# Fitting a nanobody to a lipoprotein carrier protein

A tryptophan, set on a β-strand among nonpolar side chains, was the landmark of this binding site. The target was the outer-membrane lipoprotein carrier protein of Alcanivorax borkumensis, and the binder was a nanobody. All structures and binding effects were computed rather than measured, and may be mistaken.

Target sequence: DATDDLLGRLQTLESMKGGFEQVVLDQSGTHMQEALGKFQVARGNRFYWLTETPYEQMAASDGTTVWVYDKDLEQVVVRPLSQDLGQTPALLFGGKPADVAKAFTISERDNRGAEVTYRLTPKGQDPLFDQLDVTFKGGQPASMRLQDALGQQTVIDFIGLTLNDGIDSSLFHFDPPEGTDVIQQQQ

Starting nanobody: DVQLVESGGGLVQAGGSLRLSCAASGFTISKFDMYWGRQAPGKGREWVSGISAFDGSTAYASSVKGRFTISRDNAKNTLYLQMNNLKPEDTALYYCAKGSPYFPFFFFFKDLIYWGQGTQVTVSS

Predicted complex (target, then binder):
């Protein structure tokens, strides 16, 4: 079934890195925002995401702590990696596949041989997003589309992926530059 | 410094109304998605309502839809939650939250980057 198929695909991923292009659309499909950047994700809920354009922002996790840095504001928010955060779309590829099945109802939206799209619908009451579509092409992740509770859609296309190879573990930690306002948040 | 300060909570009888305020400083609220959330004793946080930076579209949790209204006054840099027909199950610490327009990979983080200290709402039966 769709759940077993997706979990099987996720279980082959120890790490993933590459570039991304992101577009945010409003309810009418009007283009609100575009961003470009690069990322690494790895098992153990570790990630590094750098938005380079239009403004530099970074998010990282070492599996226990999350840093969210905005260079223009010279601010970093530091918070524990909570179970709720661990079930976000960002941790889909770096978390435990079984946790994905606990958090989402999974269906197959399209299957056209080399391209398969899975729809993940959050379980529970009043989730922060309505659905997440994840598309695999040629056996690799290709894109994600998220519909949030405000009616906005976020589309992320992955660019130049490298799977299971050559990650830089130092990126899963953030040391704030001098002058950075550090904001500690509880779960 | 970014700061969110909630006010307007209190004790109210079931069926009553309250208006919560969230005064923001250190940023312009009209440039960010803004949210109200709440946390009842012994429970996890739940979102209540949100308002879009782009077009002002609003959304509500099913438990409050039709009873609560989110709004903002950009000139006062203040977010509001009008709560009508309050029920005992609305008893909670209410807090506002600032989103971030630049972390859509972290859609969840966009909605939860900053919270205020909160204001207590207690609804008696």
């Amino acid at each position: 079934d769709a759940t077993d198929d997706l979990l099987g695909r996720l279980q082959t991923l120890e790490s993933m890195k590459g570039g991304f292009e992101q577009v945010v659309l409003d309810q009418s499909g009007t283009h609100m925002q575009e961003a470009l950047g690069k990322f690494q994700v790895a098992r153990g809920n570790r990630f590094y995401w750098l938005t380079e354009t239009p403004y530099e922002q970074m998010a990282a996790s070492d599996g226990t702590t999350v840093w969210v840095y905005d260079k223009d504001l010279e601010q970093v928010v530091v918070r524990p990696l909570s179970q709720d955060l661990g079930q976000t779309p960002a941790l889909l590829f770096g978390g435990k596949p079984a946790d994905v099945a606990k958090a989402f109802t999974i269906s197959e939206r399209d299957n056209r041989g080399a391209e398969v799209t899975y729809r993940l619908t959050p379980k529970g009451q009043d989730p922060l997003f309505d659905q997440l579509d994840v598309t695999f092409k040629g056996g690799q992740p290709a894109s994600m589309r998220l519909q949030d509770a405000l009616g906005q859609q976020t589309v992320i296309d992955f660019i130049g992926l490298t799977l299971n190879d050559g990650i830089d573990s130092s990126l899963f930690h953030f040391d704030p530059p001098e002058g950075t306002d550090v904001i500690q948040q509880q779960q | 410094d970014v700061q969110l300060v909630e006010s307007g909570g209190g004790l109210v009888q079931a069926g009553g109304s309250l208006r919560l305020s969230c005064a923001a400083s250190g940023f312009t609220i009209s440039k960010f998605d803004m949210y109200w959330g709440r946390q009842a004793p012994g429970k996890g946080r739940e979102w209540v309502s949100g308002i879009s930076a782009f077009d002002g579209s609003t959304a509500y949790a099913s438990s409050v839809k039709g009873r609560f209204t989110i709004s903002r006054d950009n000139a006062k840099n203040t977010l509001y939650l009008q709560m009508n027909n309050l029920k005992p199950e609305d008893t909670a610490l209410y807090y506002c939250a600032k989103g971030s327009p630049y972390f859509p990979f972290f859609f969840f983080f966009k909605d939860l980057i900053y919270w205020g200290q909160g204001t207590q709402v207690t609804v008696s039966s």

Residues were numbered sequentially along each chain, without an antibody scheme. The nanobody's third binding loop, CDR3, initially laid Phe105 and Phe106 against that tryptophan, target Trp49. CDR1 met target Leu150, CDR2 lay beside target Asp26, and the framework hydrogen-bonded to target Asp126. Each candidate carried mutations in the nanobody and was compared with the baseline, the best design so far.

## Tyr102Gly

Tyr102Gly, in CDR3, left the ranking about level and was not kept. The ring had rested on target Pro54, Tyr55 and Gln57. In a shifted pose, glycine's backbone hydrogen-bonded to target Gln22, Gln33 and Tyr55, perhaps offsetting the lost packing.

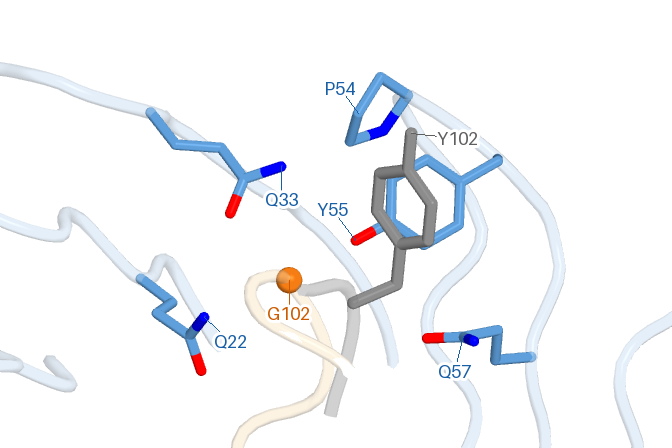
Tyr102Gly, with the old residue gray, the new one orange, and target Gln22, Gln33, Pro54, Tyr55 and Gln57 blue. Here and below, any dashes link polar atoms that lie close in one sampled model; the discussion ignores those that don't recur across predictions.

## Phe54Leu/Ser100His/Pro101Leu/Phe108Asp

Phe54Leu/Ser100His/Pro101Leu/Phe108Asp was predicted to strengthen binding and became the baseline. In CDR2, Leu54 exchanged target Met32 for Val24, Gln33 and Gln152. Two previously glancing CDR3 positions now packed, His100 against target Val68 and Leu101 against target Gln33, while Asp108 kept target Thr88 but lost Leu128. Fuller coverage of the strands may have helped, though no mutation was isolated.

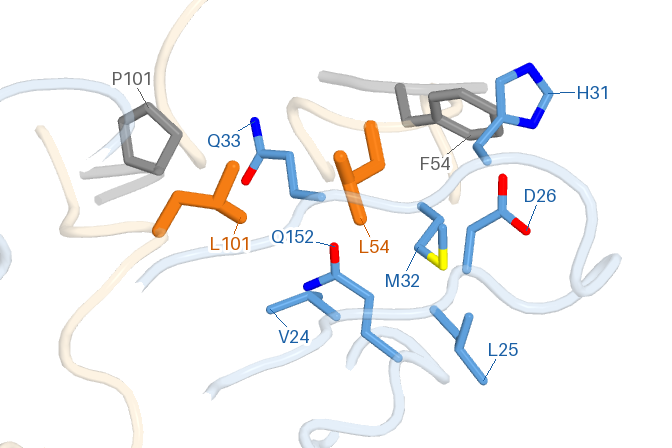
Phe54Leu and Pro101Leu beside target Val24, Asp26, Met32 and Gln33.

## Thr58Tyr/Ala59Trp/Phe103Leu/Leu112Asp

Thr58Tyr/Ala59Trp/Phe103Leu/Leu112Asp ranked far lower and was discarded. No reliable pose emerged to explain why. The nanobody's Ala59, in CDR2, had fitted against target Ala149 and Leu150, where tryptophan may have lacked room.

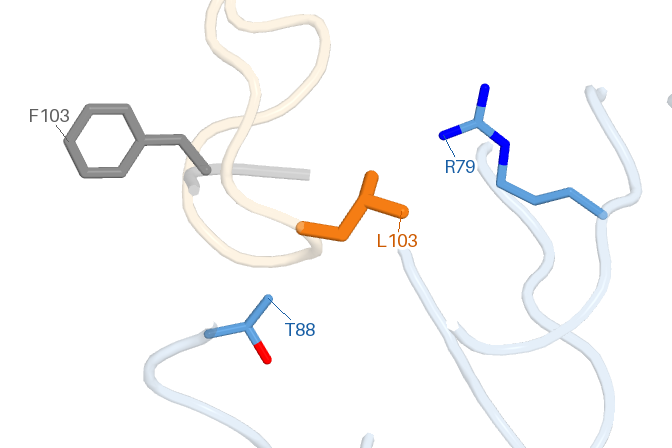
Phe103Leu with target Arg79 and Thr88, the old binder superimposed on the new pose.

## Ser52Tyr/Asp55Arg/Ala59Tyr/Phe105Tyr

Ser52Tyr/Asp55Arg/Ala59Tyr/Phe105Tyr was predicted to destabilize the complex greatly, so the baseline stood. Its placement was uncertain. Tyrosines at 52 and 59 may have crowded target Leu150, and the one at 105 added a hydroxyl to a ring formerly nestled against target Met144, Leu146 and Ile156.

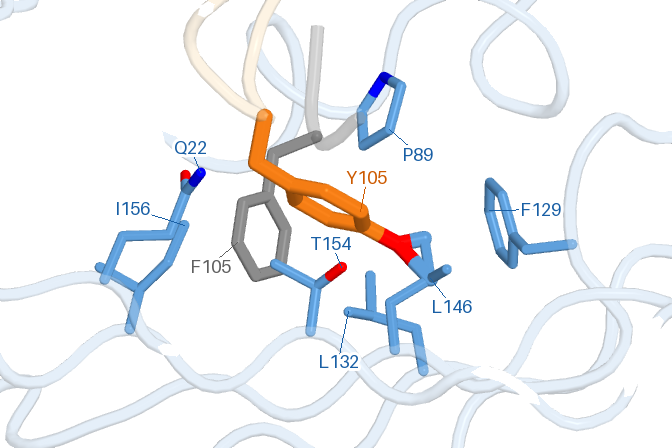
Phe105Tyr among target Pro89, Leu132, Leu146 and Ile156.

## Pro104Ile

Pro104Ile made little difference to predicted binding and was not adopted. Isoleucine kept proline's contact with target Thr154 and added Leu146 and Ile156, while the nanobody's His100 left target Val68. Extra nonpolar contact brought no net gain.

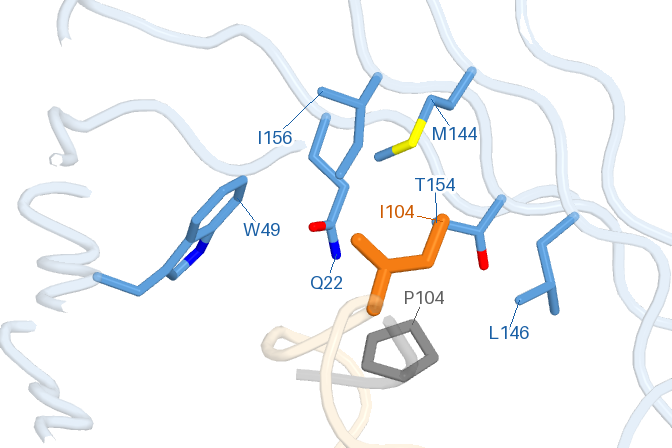
Pro104Ile near target Leu146, Thr154 and Ile156.

## Leu54Trp/Phe106Leu/Asp108Phe/Ile113Met

Leu54Trp/Phe106Leu/Asp108Phe/Ile113Met was predicted to weaken binding and was dropped. Residue 106 left target Trp49 for Met144 and Ile156, and residue 54 lost target Val24, Asp26 and Gln152. Phe108 reached target Phe47 and Leu91, apparently without compensating for the rearrangement.

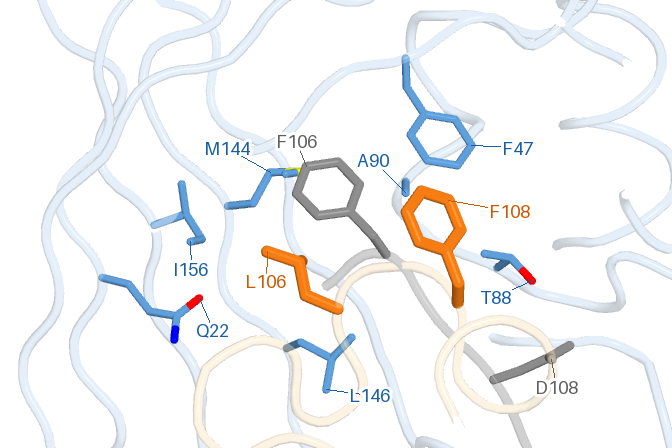
Phe106Leu and Asp108Phe with target Phe47, Ala90 and Met144, the old binder overlaid on the new pose.

## His100Asp/Tyr102Leu/Asp108Phe/Ile113Ala

His100Asp/Tyr102Leu/Asp108Phe/Ile113Ala ranked much lower, leaving the baseline in place. The complex could not be modelled confidently. His100 had lain against target Val68, where burying a carboxylate could be costly, but the cause remained open.

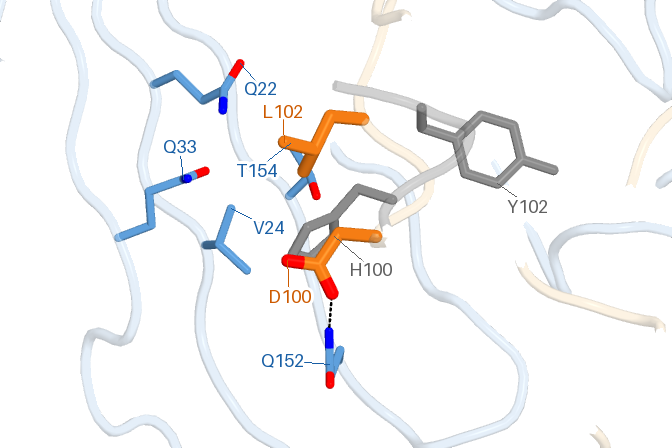
Tyr102Leu and His100Asp with target Gln22, Val24 and Gln33, the old binder laid over the new pose.

## Ala59Glu/Tyr102His/Phe103Asn/Leu112Asp

Ala59Glu/Tyr102His/Phe103Asn/Leu112Asp was predicted to diminish binding sharply and was set aside. It gave no dependable pose. Polar replacements plausibly suited neither target Leu150, beside nanobody position 59, nor target Trp49 and Val68, which Phe103 had covered.

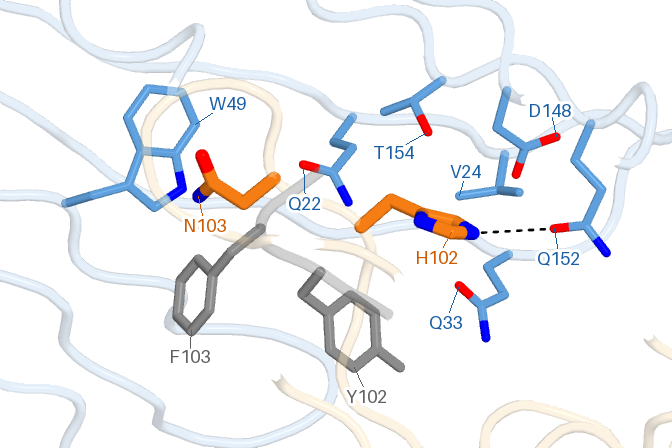
Tyr102His and Phe103Asn with target Gln22, Gln33 and Trp49.

## Phe32Val/Lys98Asp/Phe105Trp/Asp108Ile

With Phe32Val/Lys98Asp/Phe105Trp/Asp108Ile, the design ranked lower and was not kept. Trp105 reached target Trp49, Phe93 and Phe158, but lost phenylalanine's packing against target Leu146 and its backbone hydrogen bond with target Ala90. Positions 32 and 98 lost their light touch on target Leu73. The larger ring may have displaced the loop.

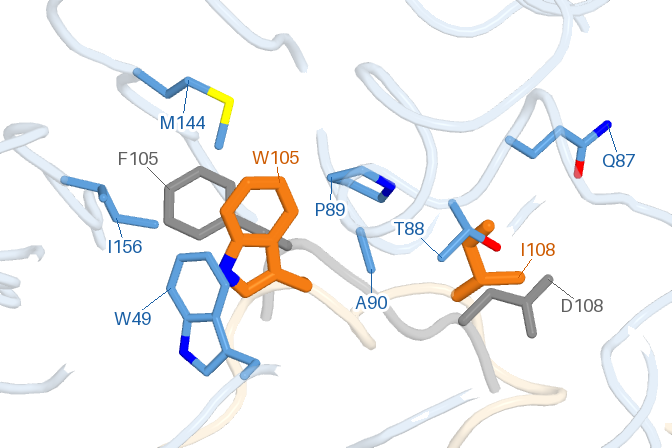
Phe105Trp and Asp108Ile among target Trp49, Thr88, Ala90 and Met144.

## Phe103Leu/Phe107Tyr/Asp111Gly/Leu112Phe

Phe103Leu/Phe107Tyr/Asp111Gly/Leu112Phe was predicted to destabilize the complex, and the baseline held. Residue 107 moved from target Ala59 to Leu128, Phe129 and Leu146, while Phe112 only grazed target Arg79. Framework Trp47 lost its packing and hydrogen bond with target Asp126, possibly outweighing the new contacts.

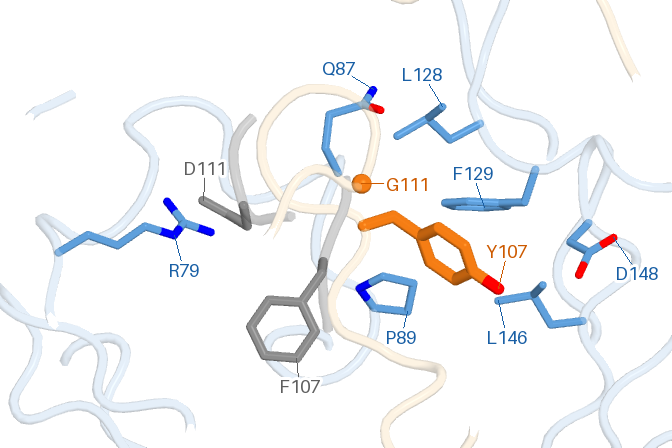
Phe107Tyr and Asp111Gly with target Arg79, Gln87, Leu128 and Phe129.

## Asp33Gln/Leu54His/Asp55Lys/Tyr102Gln

Asp33Gln/Leu54His/Asp55Lys/Tyr102Gln ranked lower and was dropped. Lys55 removed a like-charge pairing with target Asp26, and both new glutamines formed hydrogen bonds. However, the pose shifted, His54 lost leucine's packing, and residue 102 no longer covered target Pro54 and Tyr55. The polar gains apparently fell short of these losses.

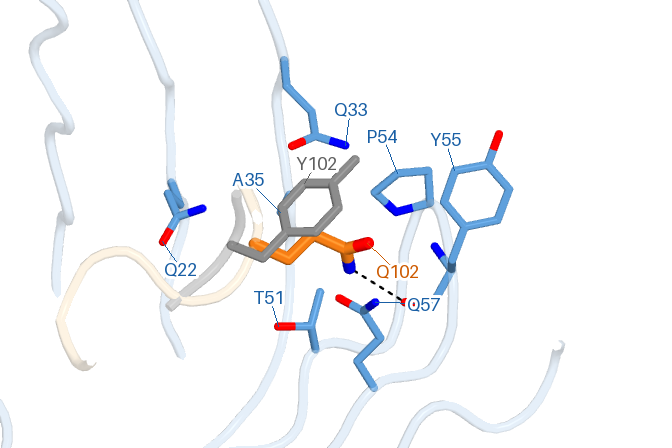
Tyr102Gln beside target Thr51, Pro54, Tyr55 and Gln57.

## Phe105Lys/Lys110Trp/Asp111Gln/Leu112Glu

Phe105Lys/Lys110Trp/Asp111Gln/Leu112Glu probably ranked lower and was not adopted. In an altered pose, Lys105 formed a salt bridge with target Asp148, and Glu112 another with target Arg79. These may not have repaid the loss of phenylalanine from the hydrophobic patch around target Met144 and Ile156.

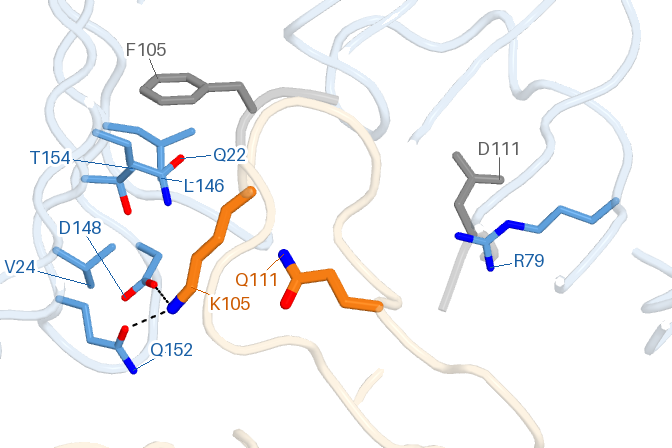
Phe105Lys and Asp111Gln with target Arg79, Asp148 and Gln152.

## His100Asn/Tyr102Leu/Phe103Leu/Ile113Ala

Predicted binding was essentially unchanged by His100Asn/Tyr102Leu/Phe103Leu/Ile113Ala, and the baseline remained. Leu102 preserved much of tyrosine's packing on target Pro54, Tyr55 and Gln57, suggesting that a ring was dispensable there. Asn100 only brushed target Val68, while Ala113 gained a backbone hydrogen bond to target Arg79.

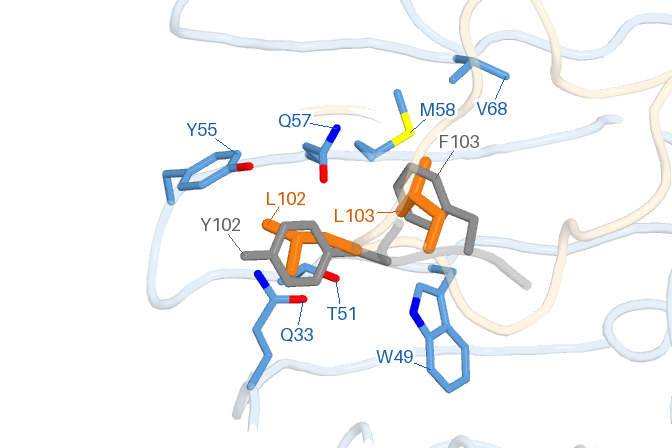
Tyr102Leu and Phe103Leu near target Thr51, Tyr55, Gln57 and Met58.

## Asp33Tyr/Lys98Met/Leu101His/Asp108Ser

Asp33Tyr/Lys98Met/Leu101His/Asp108Ser was predicted to diminish binding and was discarded. Ser108 added hydrogen bonds to target Gln87 and Thr88, and His101 to target Gln22 and Gln33. Meanwhile, Leu54 slipped off target Gln33 and His100 off target Val68. Because interface hydrogen bonds replace bonds to water, the additions may have been worth little.

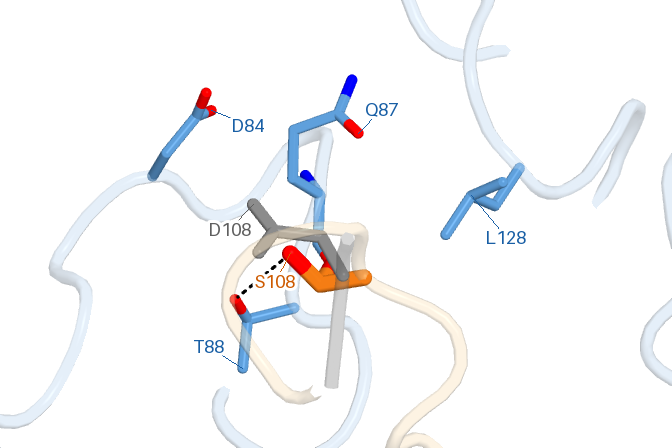
Asp108Ser beside target Asp84, Gln87, Thr88 and Leu128.

## Phe32Tyr/Leu101Pro/Tyr102Asn/Asp111Gly

Phe32Tyr/Leu101Pro/Tyr102Asn/Asp111Gly ranked far lower and was not kept. Leu101 and Tyr102 had both rested on target Gln33. Proline and glycine could have changed the loop's preferred shape, but no trustworthy pose was available to show it.

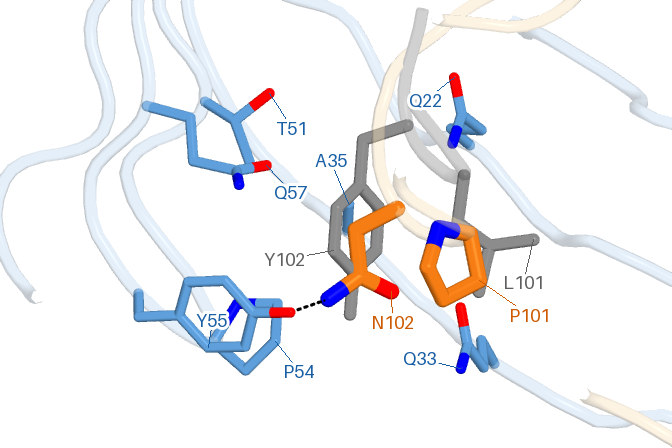
Tyr102Asn and Leu101Pro with target Gln33, Pro54 and Tyr55.

## Pro104Gly/Phe107Tyr/Lys110Asp/Leu112Phe

Pro104Gly/Phe107Tyr/Lys110Asp/Leu112Phe was predicted to boost binding and became the baseline. Tyr107 left target Ala59 for Leu128, Phe129 and Leu146, and hydrogen-bonded to target Asp148. Where leucine had skimmed target Arg79, Phe112 settled against target Phe47, Val66 and Thr88.

Both aromatic mutations had appeared in a lower-ranking candidate, so context evidently mattered. Gly104 may have freed the loop, and Asp110, which retained a backbone hydrogen bond to target Arg79, offered a complementary charge.

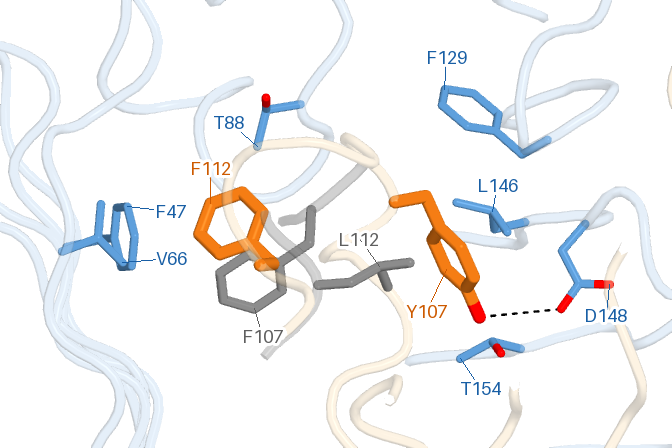
Phe107Tyr and Leu112Phe among target Phe47, Val66, Phe129 and Asp148.

## Leu54Phe/Phe103Asn/Gly104Phe/Asp110Asn

Leu54Phe/Phe103Asn/Gly104Phe/Asp110Asn was predicted to weaken binding and was set aside. Phe104 packed widely, including on target Pro89, which Phe105 lost, so the neighboring rings may have competed. Asn103 gave up the packing on target Gln57, Met58 and Val68, and Asn110 lost the bond to target Arg79.

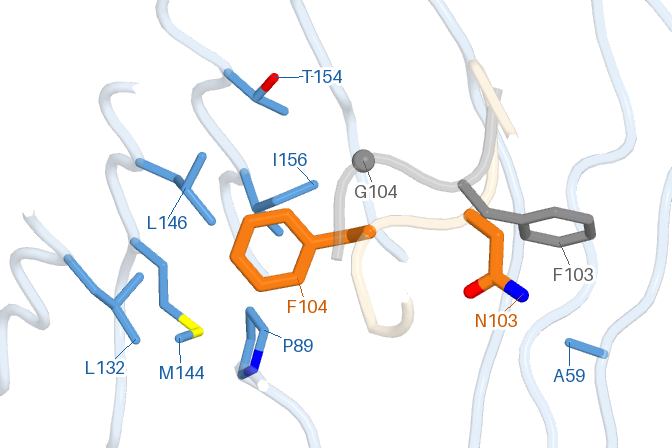
Gly104Phe and Phe103Asn with target Ala59, Pro89, Met144 and Ile156.

## Phe103Leu

Alone, Phe103Leu ranked slightly higher and became the baseline. Leucine kept target Gln57 and Met58 while releasing Ala59 and Val68. These contacts did not explain the small gain.

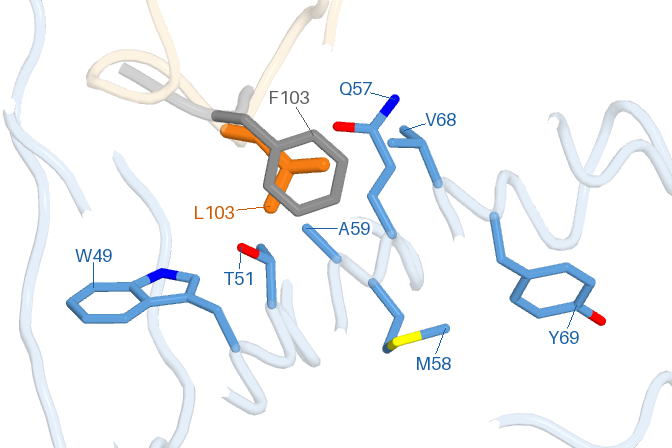
Phe103Leu beside target Gln57, Met58, Ala59 and Val68.

## The resulting design

The best design, Phe54Leu/Ser100His/Pro101Leu/Phe103Leu/Pro104Gly/Phe107Tyr/Phe108Asp/Lys110Asp/Leu112Phe, ranked far higher than the start. Its interface was predicted with moderate confidence.

Final nanobody: DVQLVESGGGLVQAGGSLRLSCAASGFTISKFDMYWGRQAPGKGREWVSGISALDGSTAYASSVKGRFTISRDNAKNTLYLQMNNLKPEDTALYYCAKGHLYLGFFYDFDDFIYWGQGTQVTVSS

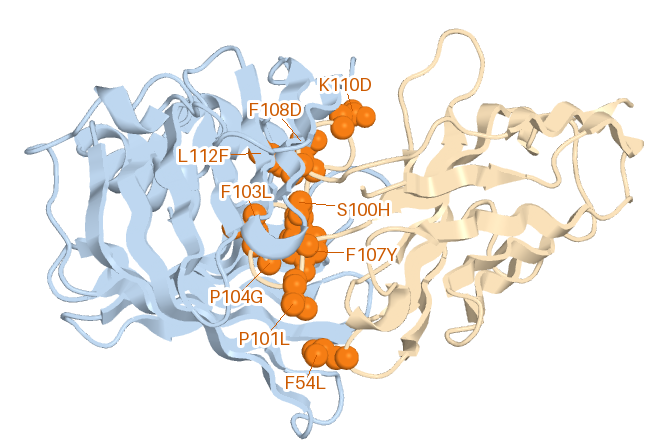
The final complex, with the target pale blue, the nanobody pale orange and the mutated side chains as orange spheres.

## What the target wanted

The predictions favored an aromatic CDR3 core: Phe105 against target Met144, Leu146 and Ile156, Phe106 against target Trp49, and Phe112 against target Phe47 and Val66. Tyr107 combined packing with a hydrogen bond to target Asp148. Around this core, the favored combination had leucines at 54, 101 and 103, glycine at 104, aspartates at 108 and 110, and backbone hydrogen bonds to target Arg79. Outside CDR3, the nanobody's small Ser52 and Ala59 fitted against target Leu150, and framework Trp47 and Ser62 held target Asp126.

The predictions disfavored candidates with bulk or charge at nanobody position 59, asparagine at 103, a replacement for Phe105, a return to a hydrophobic residue at 108, or an acid at 112. Each warning came from combined mutations and was therefore tentative. More broadly, they favored preserving nonpolar packing over trading it for extra hydrogen bonds or salt bridges.